The starting design is a 73-residue helical minibinder, modelled with its second and third helices lying against its target, a plasmid stabilization system protein.

Target sequence: MVEIIWTELALSDLNDIAEYIALENVVAAKQLVQTVFTKVERLADFPESGRVPPELEHLNYREVVVSPCRVFYKYDDAKVRILFVMRAERDLRRLMLTKQ

Starting design: SIEEEMEEEEEESEELIEAYAELGVPDPSTILMDVLIDMFKNRLGDPKILLKLGKSIASFQRKQLKKVKKAQQ

A model of the two together, with the target as the first chain:
Amino acid sequence: MVEIIWTELALSDLNDIAEYIALENVVAAKQLVQTVFTKVERLADFPESGRVPPELEHLNYREVVVSPCRVFYKYDDAKVRILFVMRAERDLRRLMLTKQ
Amino acid sequence: SIEEEMEEEEEESEELIEAYAELGVPDPSTILMDVLIDMFKNRLGDPKILLKLGKSIASFQRKQLKKVKKAQQ
Repeated sequence: MVEIIWTELALSDLNDIAEYIALENVVAAKQLVQTVFTKVERLADFPESGRVPPELEHLNYREVVVSPCRVFYKYDDAKVRILFVMRAERDLRRLMLTKQ
Repeated sequence: SIEEEMEEEEEESEELIEAYAELGVPDPSTILMDVLIDMFKNRLGDPKILLKLGKSIASFQRKQLKKVKKAQQ
């Protein structure tokens, strides 16, 4: 099937979000992580099932949304690369323009 | 599997350390690794995909540990 590759940045992003939530609710943090892993696994069979983020139209990104997370990936050459994770409230277009 | 990945690290480690681990010595872990191990135990997902993810999380954890040690010095 399609190979799934997690980048270090994506793992770091997810870990940071999970640790922040865990300060108040470890069960919720663990459930969020499990849901992310489960939904990303489905991309091995359905690599184009993620939606196109409207602020990144034409840039060949797709996303899986697991509130409050947006998980961004690209699919090419039989590989799904999980590139980064953001909280849903962030302005991704503005962030990309400032090149943070 | 995740258990196979952990066993590989133990093969390169001293067997004495393994014996102390059974007495409850703290292991560094992340929420990510804790969840992955639980998914494997509960058969939530493809074991080959979970193993590969576990290797990636383990690599991330090792790098995070190096950063923490550096910041403390």

Structures and outcomes here are all model predictions, and experiments might show something different. From binder helix 2, Ile31, Leu32, Val35 and Met39 cover a helical surface that includes target Leu14, Ala18, Val33 and Phe37. From helix 3, Leu53 and Ile57 also meet target Phe37, while Phe60 rests on target Leu11, Ser12 and Asn15. Binder Lys52 and Lys63 form salt bridges with target Glu3 and Glu8, respectively. Every mutation below is made in the binder, on the best design so far.

The first round makes Arg62→Lys in helix 3, where the arginine has no lasting contact with the target. Predicted affinity is about level with the start. The lysine does not engage the target either and keeps the positive charge, which probably explains the tie. Arg62 stays.

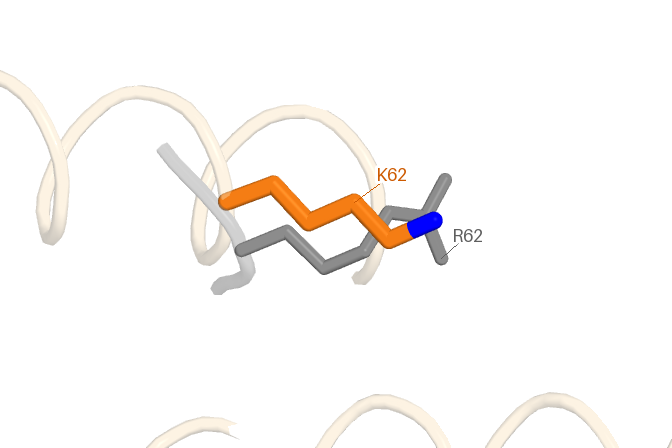
Arg62→Lys has no target residue near enough to draw; close-ups show the old side chain in gray, the new one in orange and target residues in blue. Here and below, any dashes link polar atoms that lie close in one sampled model; the description keeps to bonds found in a majority of the models.

Val35→Tyr changes a helix 2 residue nestled among target Lys30, Val33, Gln34 and Phe37. According to the prediction, this variant binds far worse than the best design so far. Tyrosine keeps those neighbours except Lys30, but binder Met39 leaves target Gln34 and Phe37, and binder Asp46 loses its backbone hydrogen bond to target Glu41. The ring seems too bulky, prying the nearby interface apart. Val35 is kept.

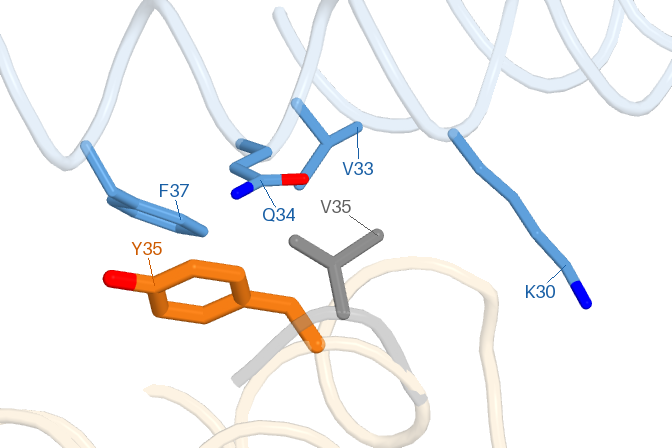
Val35→Tyr is shown with target Lys30, Val33, Gln34 and Phe37.

Ser29→Gly trims a residue in the loop before helix 2 that has no stable target partner. Under this mutation, predicted binding is better. Gly29 makes a backbone hydrogen bond to target Asn15, and binder Lys67 gains a salt bridge with target Glu8. Glycine's small size and backbone freedom may let the loop settle closer. The mutation is carried forward.

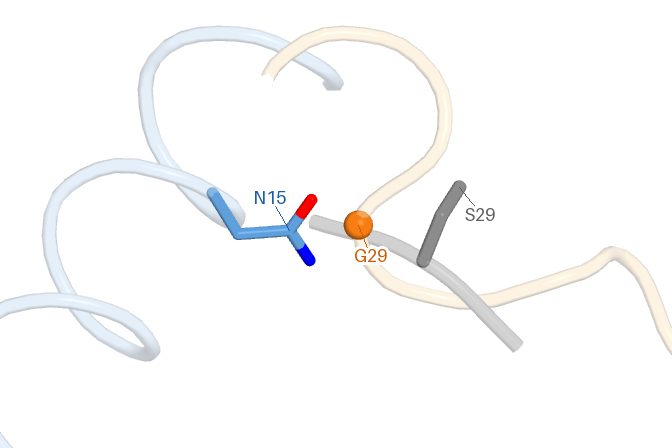
Ser29→Gly is shown with target Asn15, the old binder laid onto the new pose.

The next round pairs Asp34→Glu in helix 2 with Ile49→Glu in helix 3. Asp34 forms a salt bridge with target Lys30, and Ile49 lies against target Met1 and Glu41. The variant shows a loss of predicted affinity. Glu34 keeps the bridge, but Glu49 only grazes target Glu41, binder Asp46 now sits near that same negative charge, and the Gly29 hydrogen bond disappears. Repulsion among the acids is a plausible cause, though this round alone cannot separate the mutations. Neither is kept.

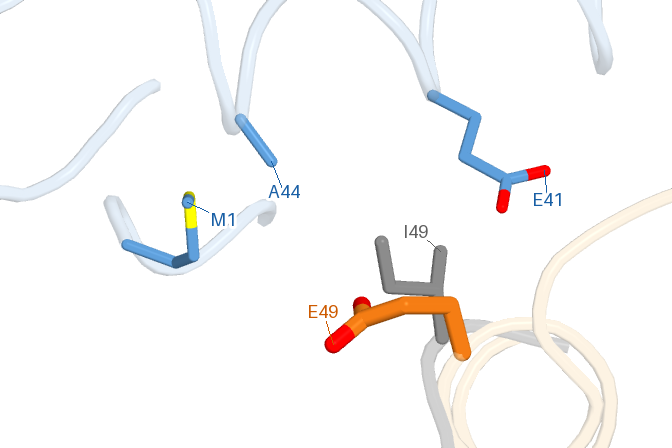
Ile49→Glu is shown with target Met1, Glu41 and Ala44.

Val35→Leu comes together with Gly45→Ser. Val35 contacts target Lys30, Val33, Gln34 and Phe37, while Gly45, in the loop after helix 2, just brushes target Glu41. The prediction has this variant binding far worse. Ser45 gains a hydrogen bond to Glu41, but Leu35 loses target Lys30 and Phe37, the Asp34 salt bridge breaks, and binder Ile57 leaves Phe37. As with tyrosine, a larger residue at 35 may fit poorly, although the serine could share the blame. Both are dropped.

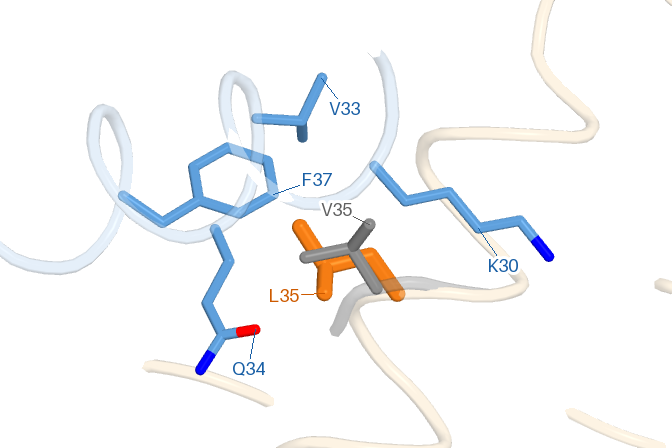
Val35→Leu is shown with target Lys30, Val33, Gln34 and Phe37.

Asp27→Pro alters a loop residue in glancing contact with target Glu19. With proline here, modelled binding improves. The contact remains just as faint, so it does not explain the gain. Proline may stiffen the loop, or removing a negative charge near the target's glutamate may help. Pro27 is carried forward.

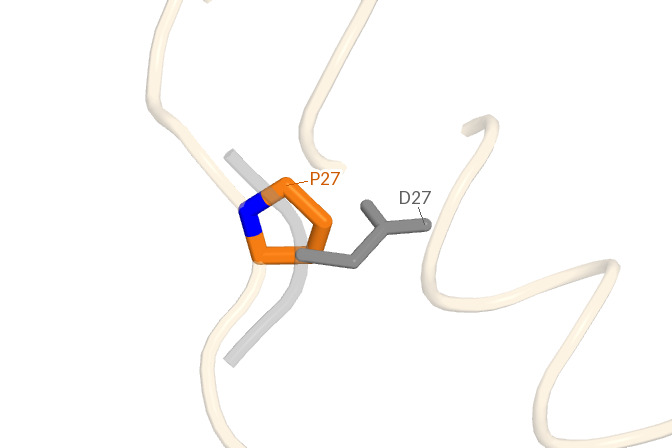
Asp27→Pro is shown with no target residue close enough to draw.

Leu53→Lys replaces a helix 3 residue that rests on target Trp6 and Phe37. The result is a large loss of predicted affinity. Lys53 finds no lasting partner, and along the same helix Ile57, Phe60 and Lys63 lose their packing against target Phe37, Asn15 and Glu8, respectively. A charged group is costly to bury against aromatic rings, which likely unsettles the helix. Leu53 stays.

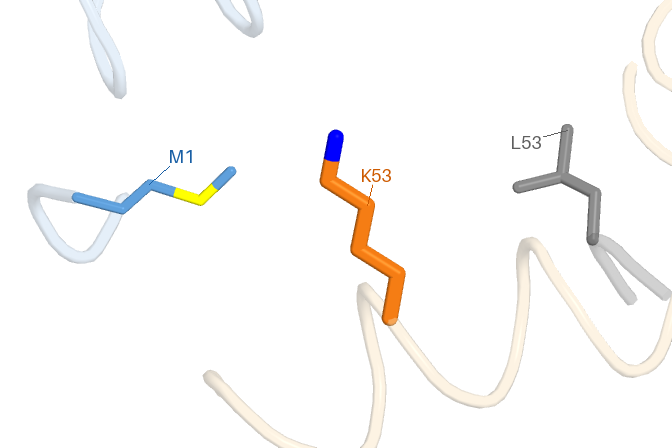
Leu53→Lys is shown with target Met1, the old binder laid onto the new pose.

Gln64→His changes a helix 3 position with no consistent hold on the target. By the prediction, the variant binds much like the best design so far. Histidine also forms no lasting contact, so the interface presumably changes little. Gln64 is retained.

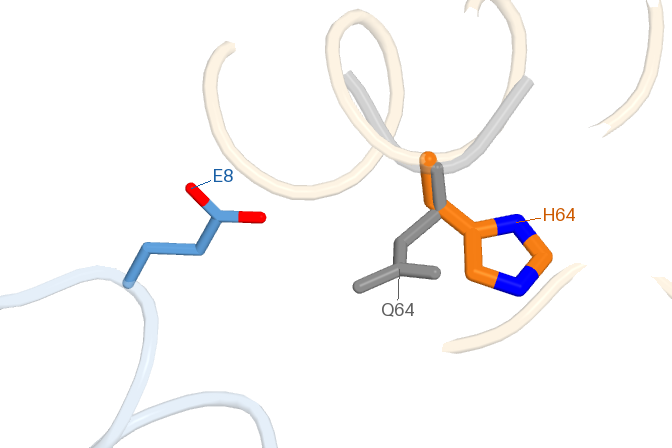
Gln64→His is shown with target Glu8.

Leu36→Arg in helix 2 is tried with Leu50→Tyr in helix 3. The leucines lightly touch target Phe37 and Glu41, respectively. Under the pair, predicted binding is worse. Tyr50 lies against target Glu41 and hydrogen bonds to it and to the backbone of Phe37, while Arg36 still only skims Phe37. Binder Leu32 and Met39 gain packing on target Leu11 and Thr38, but Ile57 loses Phe37. Placing polar groups beside a hydrophobic patch may cost more than the new contacts return. Neither mutation can be singled out, and both are dropped.

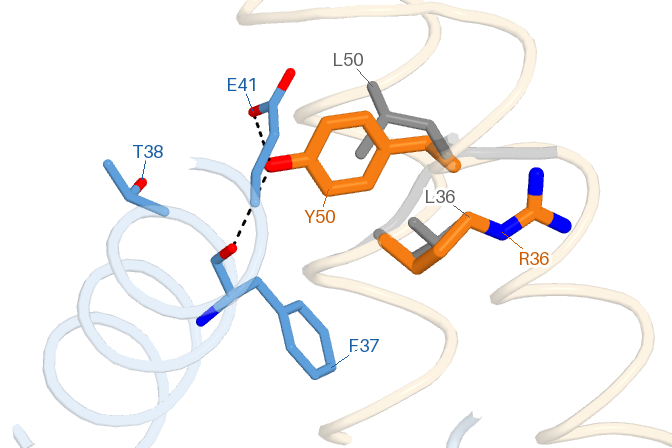
Leu50→Tyr and Leu36→Arg are shown with target Phe37, Thr38 and Glu41.

Gly29→Arg revisits the loop residue that makes a backbone hydrogen bond to target Asn15. Predicted affinity falls sharply. Arg29 holds no stable contact and the Asp34 salt bridge is lost, although binder Leu32 picks up target Leu11. With glycine ahead of both serine and arginine, this loop appears to favor minimal bulk or a backbone shape that glycine adopts easily. Gly29 stays.

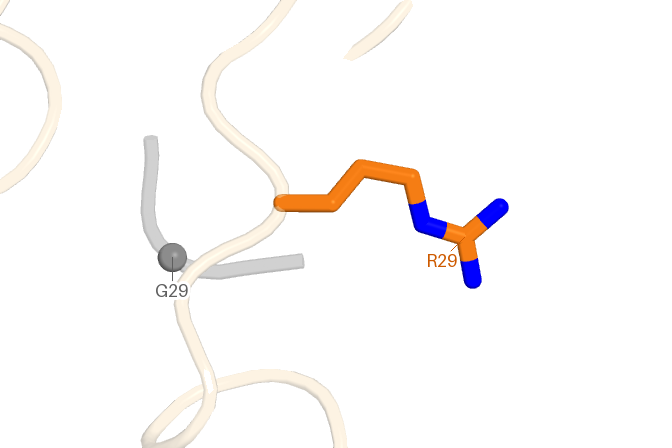
Gly29→Arg is shown with the old binder laid onto the new pose and no target residue near enough to draw.

Ile57→Met changes a helix 3 residue that, in the current model, touches target Leu11 and Phe37. The variant is predicted to bind worse than the best design so far. Methionine keeps Leu11 but loses Phe37. Both side chains are hydrophobic, so isoleucine's branched shape probably fits better. Ile57 is kept.

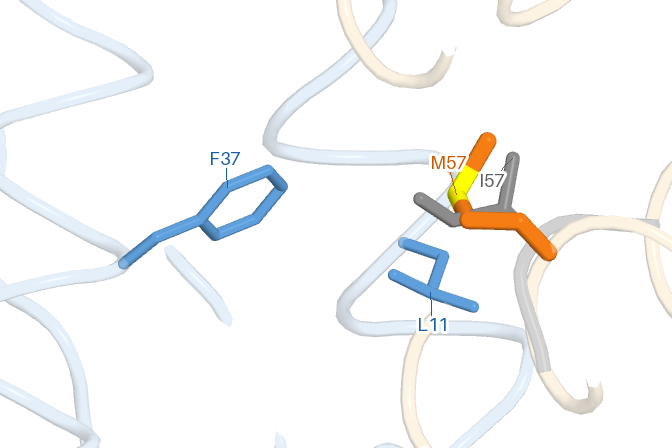
Ile57→Met is shown with target Leu11 and Phe37.

Glu9→Val in helix 1 comes with Lys41→Arg in helix 2, and neither original residue engages the target. Under these mutations, computed binding is better. The new residues do not engage it either, so contacts offer no explanation. An effect on the binder's own fold is possible, but neither mutation can take the credit alone. Both are carried forward.

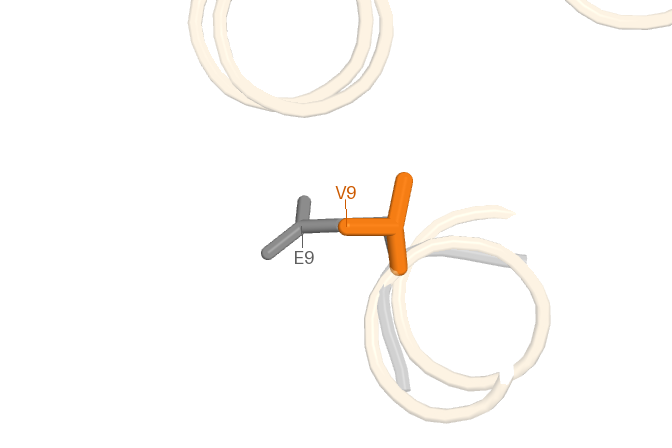
Glu9→Val is shown with no target residue within drawing range.

Asp34→Gln removes the charge that pairs with target Lys30. Predicted affinity is essentially unchanged. Glutamine makes a hydrogen bond to the same lysine, which may compensate for the salt bridge. Asp34 stays.

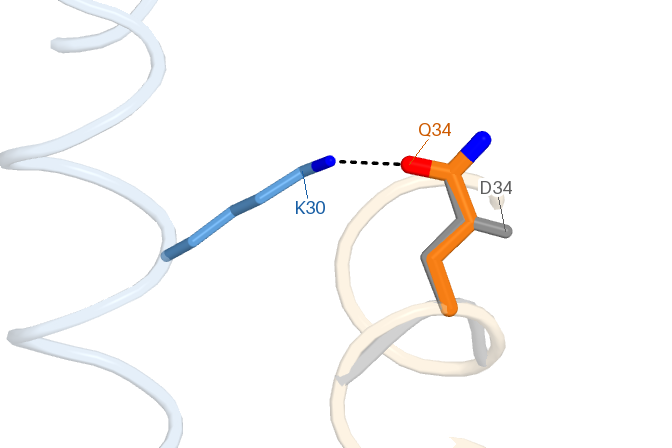
Asp34→Gln is shown with target Lys30.

Ile49→Ala shortens the side chain lying against target Met1 and Glu41. According to the prediction, it binds about as well as the best design so far. Alanine only brushes Glu41, suggesting that the isoleucine's packing contributes little. Ile49 remains.

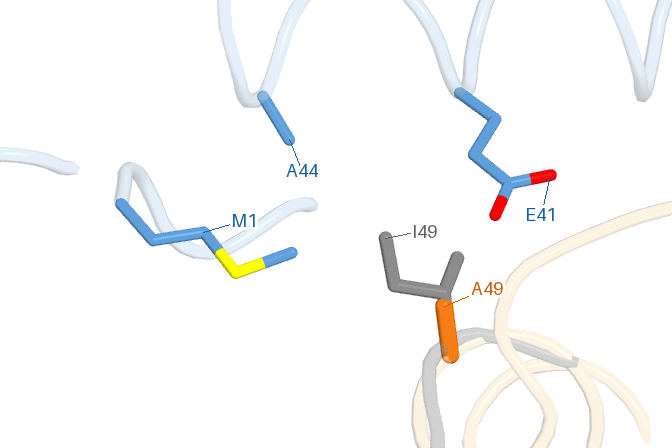
Ile49→Ala is shown with target Met1, Glu41 and Ala44.

Asp34→Glu, now on its own, lengthens the acidic partner of target Lys30. Under this mutation, predicted binding is about the same. The salt bridge survives, which points to Ile49→Glu as the likelier cause of the earlier paired loss, though the surrounding design has since changed. Asp34 is retained.

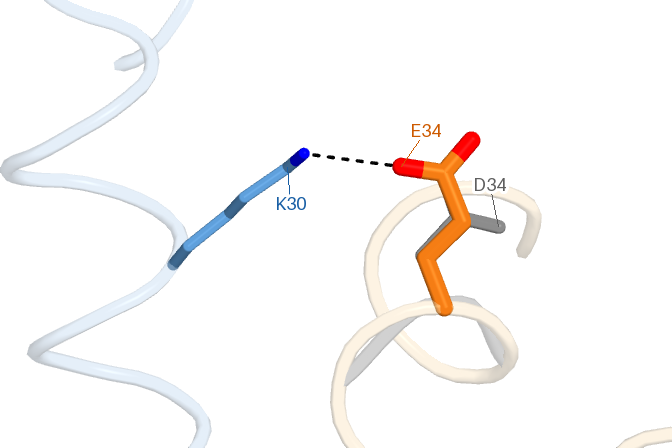
Asp34→Glu is shown with target Lys30.

Asp46→Tyr changes the loop residue with a backbone hydrogen bond to target Glu41. The variant roughly ties in predicted affinity. Tyrosine preserves that bond, leans on Glu41 and adds a hydrogen bond to target Asp45. These extra contacts may be too exposed to water to add much. Binder Asp46 stays.

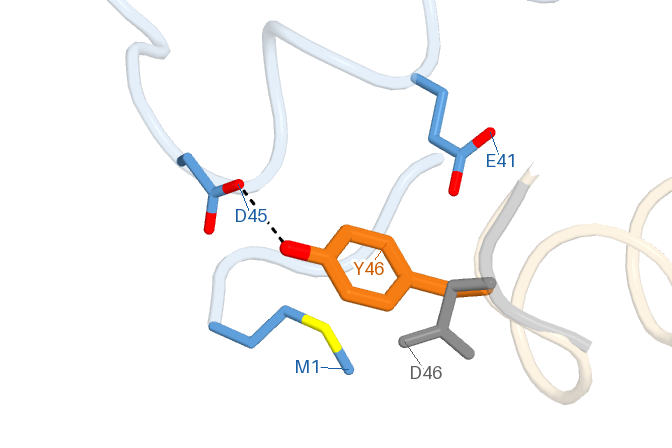
Asp46→Tyr is shown with target Met1, Glu41 and Asp45.

Thr30→Ser alters a helix 2 residue without a regular target contact. The prediction puts its binding on a par with the best design so far. Serine likewise stays clear of the target, so the missing methyl group seems to matter little. Thr30 is kept.

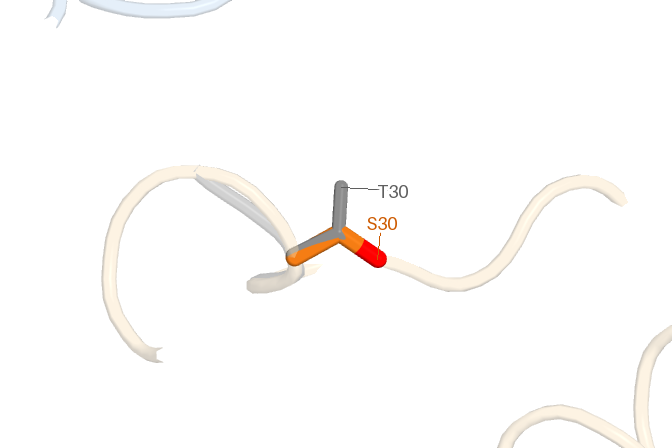
Thr30→Ser is shown with no target residue close enough to draw.

The best design overall carries Glu9→Val, Asp27→Pro, Ser29→Gly and Lys41→Arg. It is predicted to bind far better than the start, and its interface is modelled with confidence.

Final design: SIEEEMEEVEEESEELIEAYAELGVPPPGTILMDVLIDMFRNRLGDPKILLKLGKSIASFQRKQLKKVKKAQQ

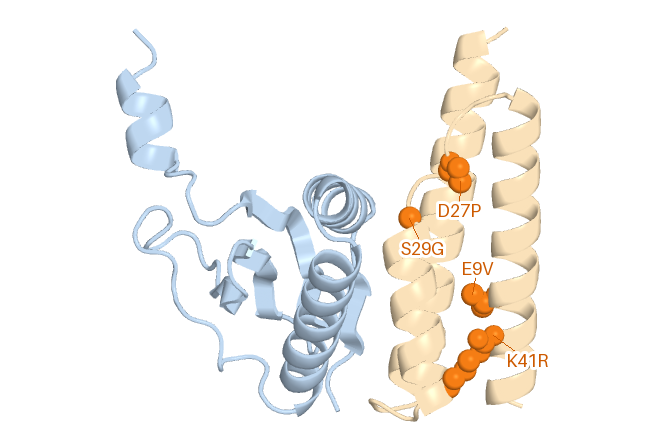
The final complex is shown with the target in pale blue, the binder in pale orange and the side chains that differ from the start as orange spheres.

For this target, the predictions favor closely fitted hydrophobic side chains around its Phe37: a compact valine at binder position 35, a leucine at 53 that also reaches target Trp6, and a branched isoleucine at 57. Every variant that loses the contact between position 57 and target Phe37 fares worse. Binder Ile31, Leu32, Met39 and Phe60 extend the packing, and Lys52 and Lys67 pair with target Glu3 and Glu8, though no round tests these positions.

In the loop before helix 2, the predictions favor proline at 27 and glycine at 29, which hydrogen bonds to target Asn15. Binder Val9 and Arg41 are favored as a pair, for unclear reasons. Other positions are more forgiving: aspartate, glutamate or glutamine at 34 can partner target Lys30, position 46 accepts tyrosine, and 49 accepts alanine. The predictions argue against bulk at 29 or 35, lysine's charge at 53 and probably an acid at 49 beside target Glu41, and against adding peripheral hydrogen bonds at the expense of the packing around target Phe37.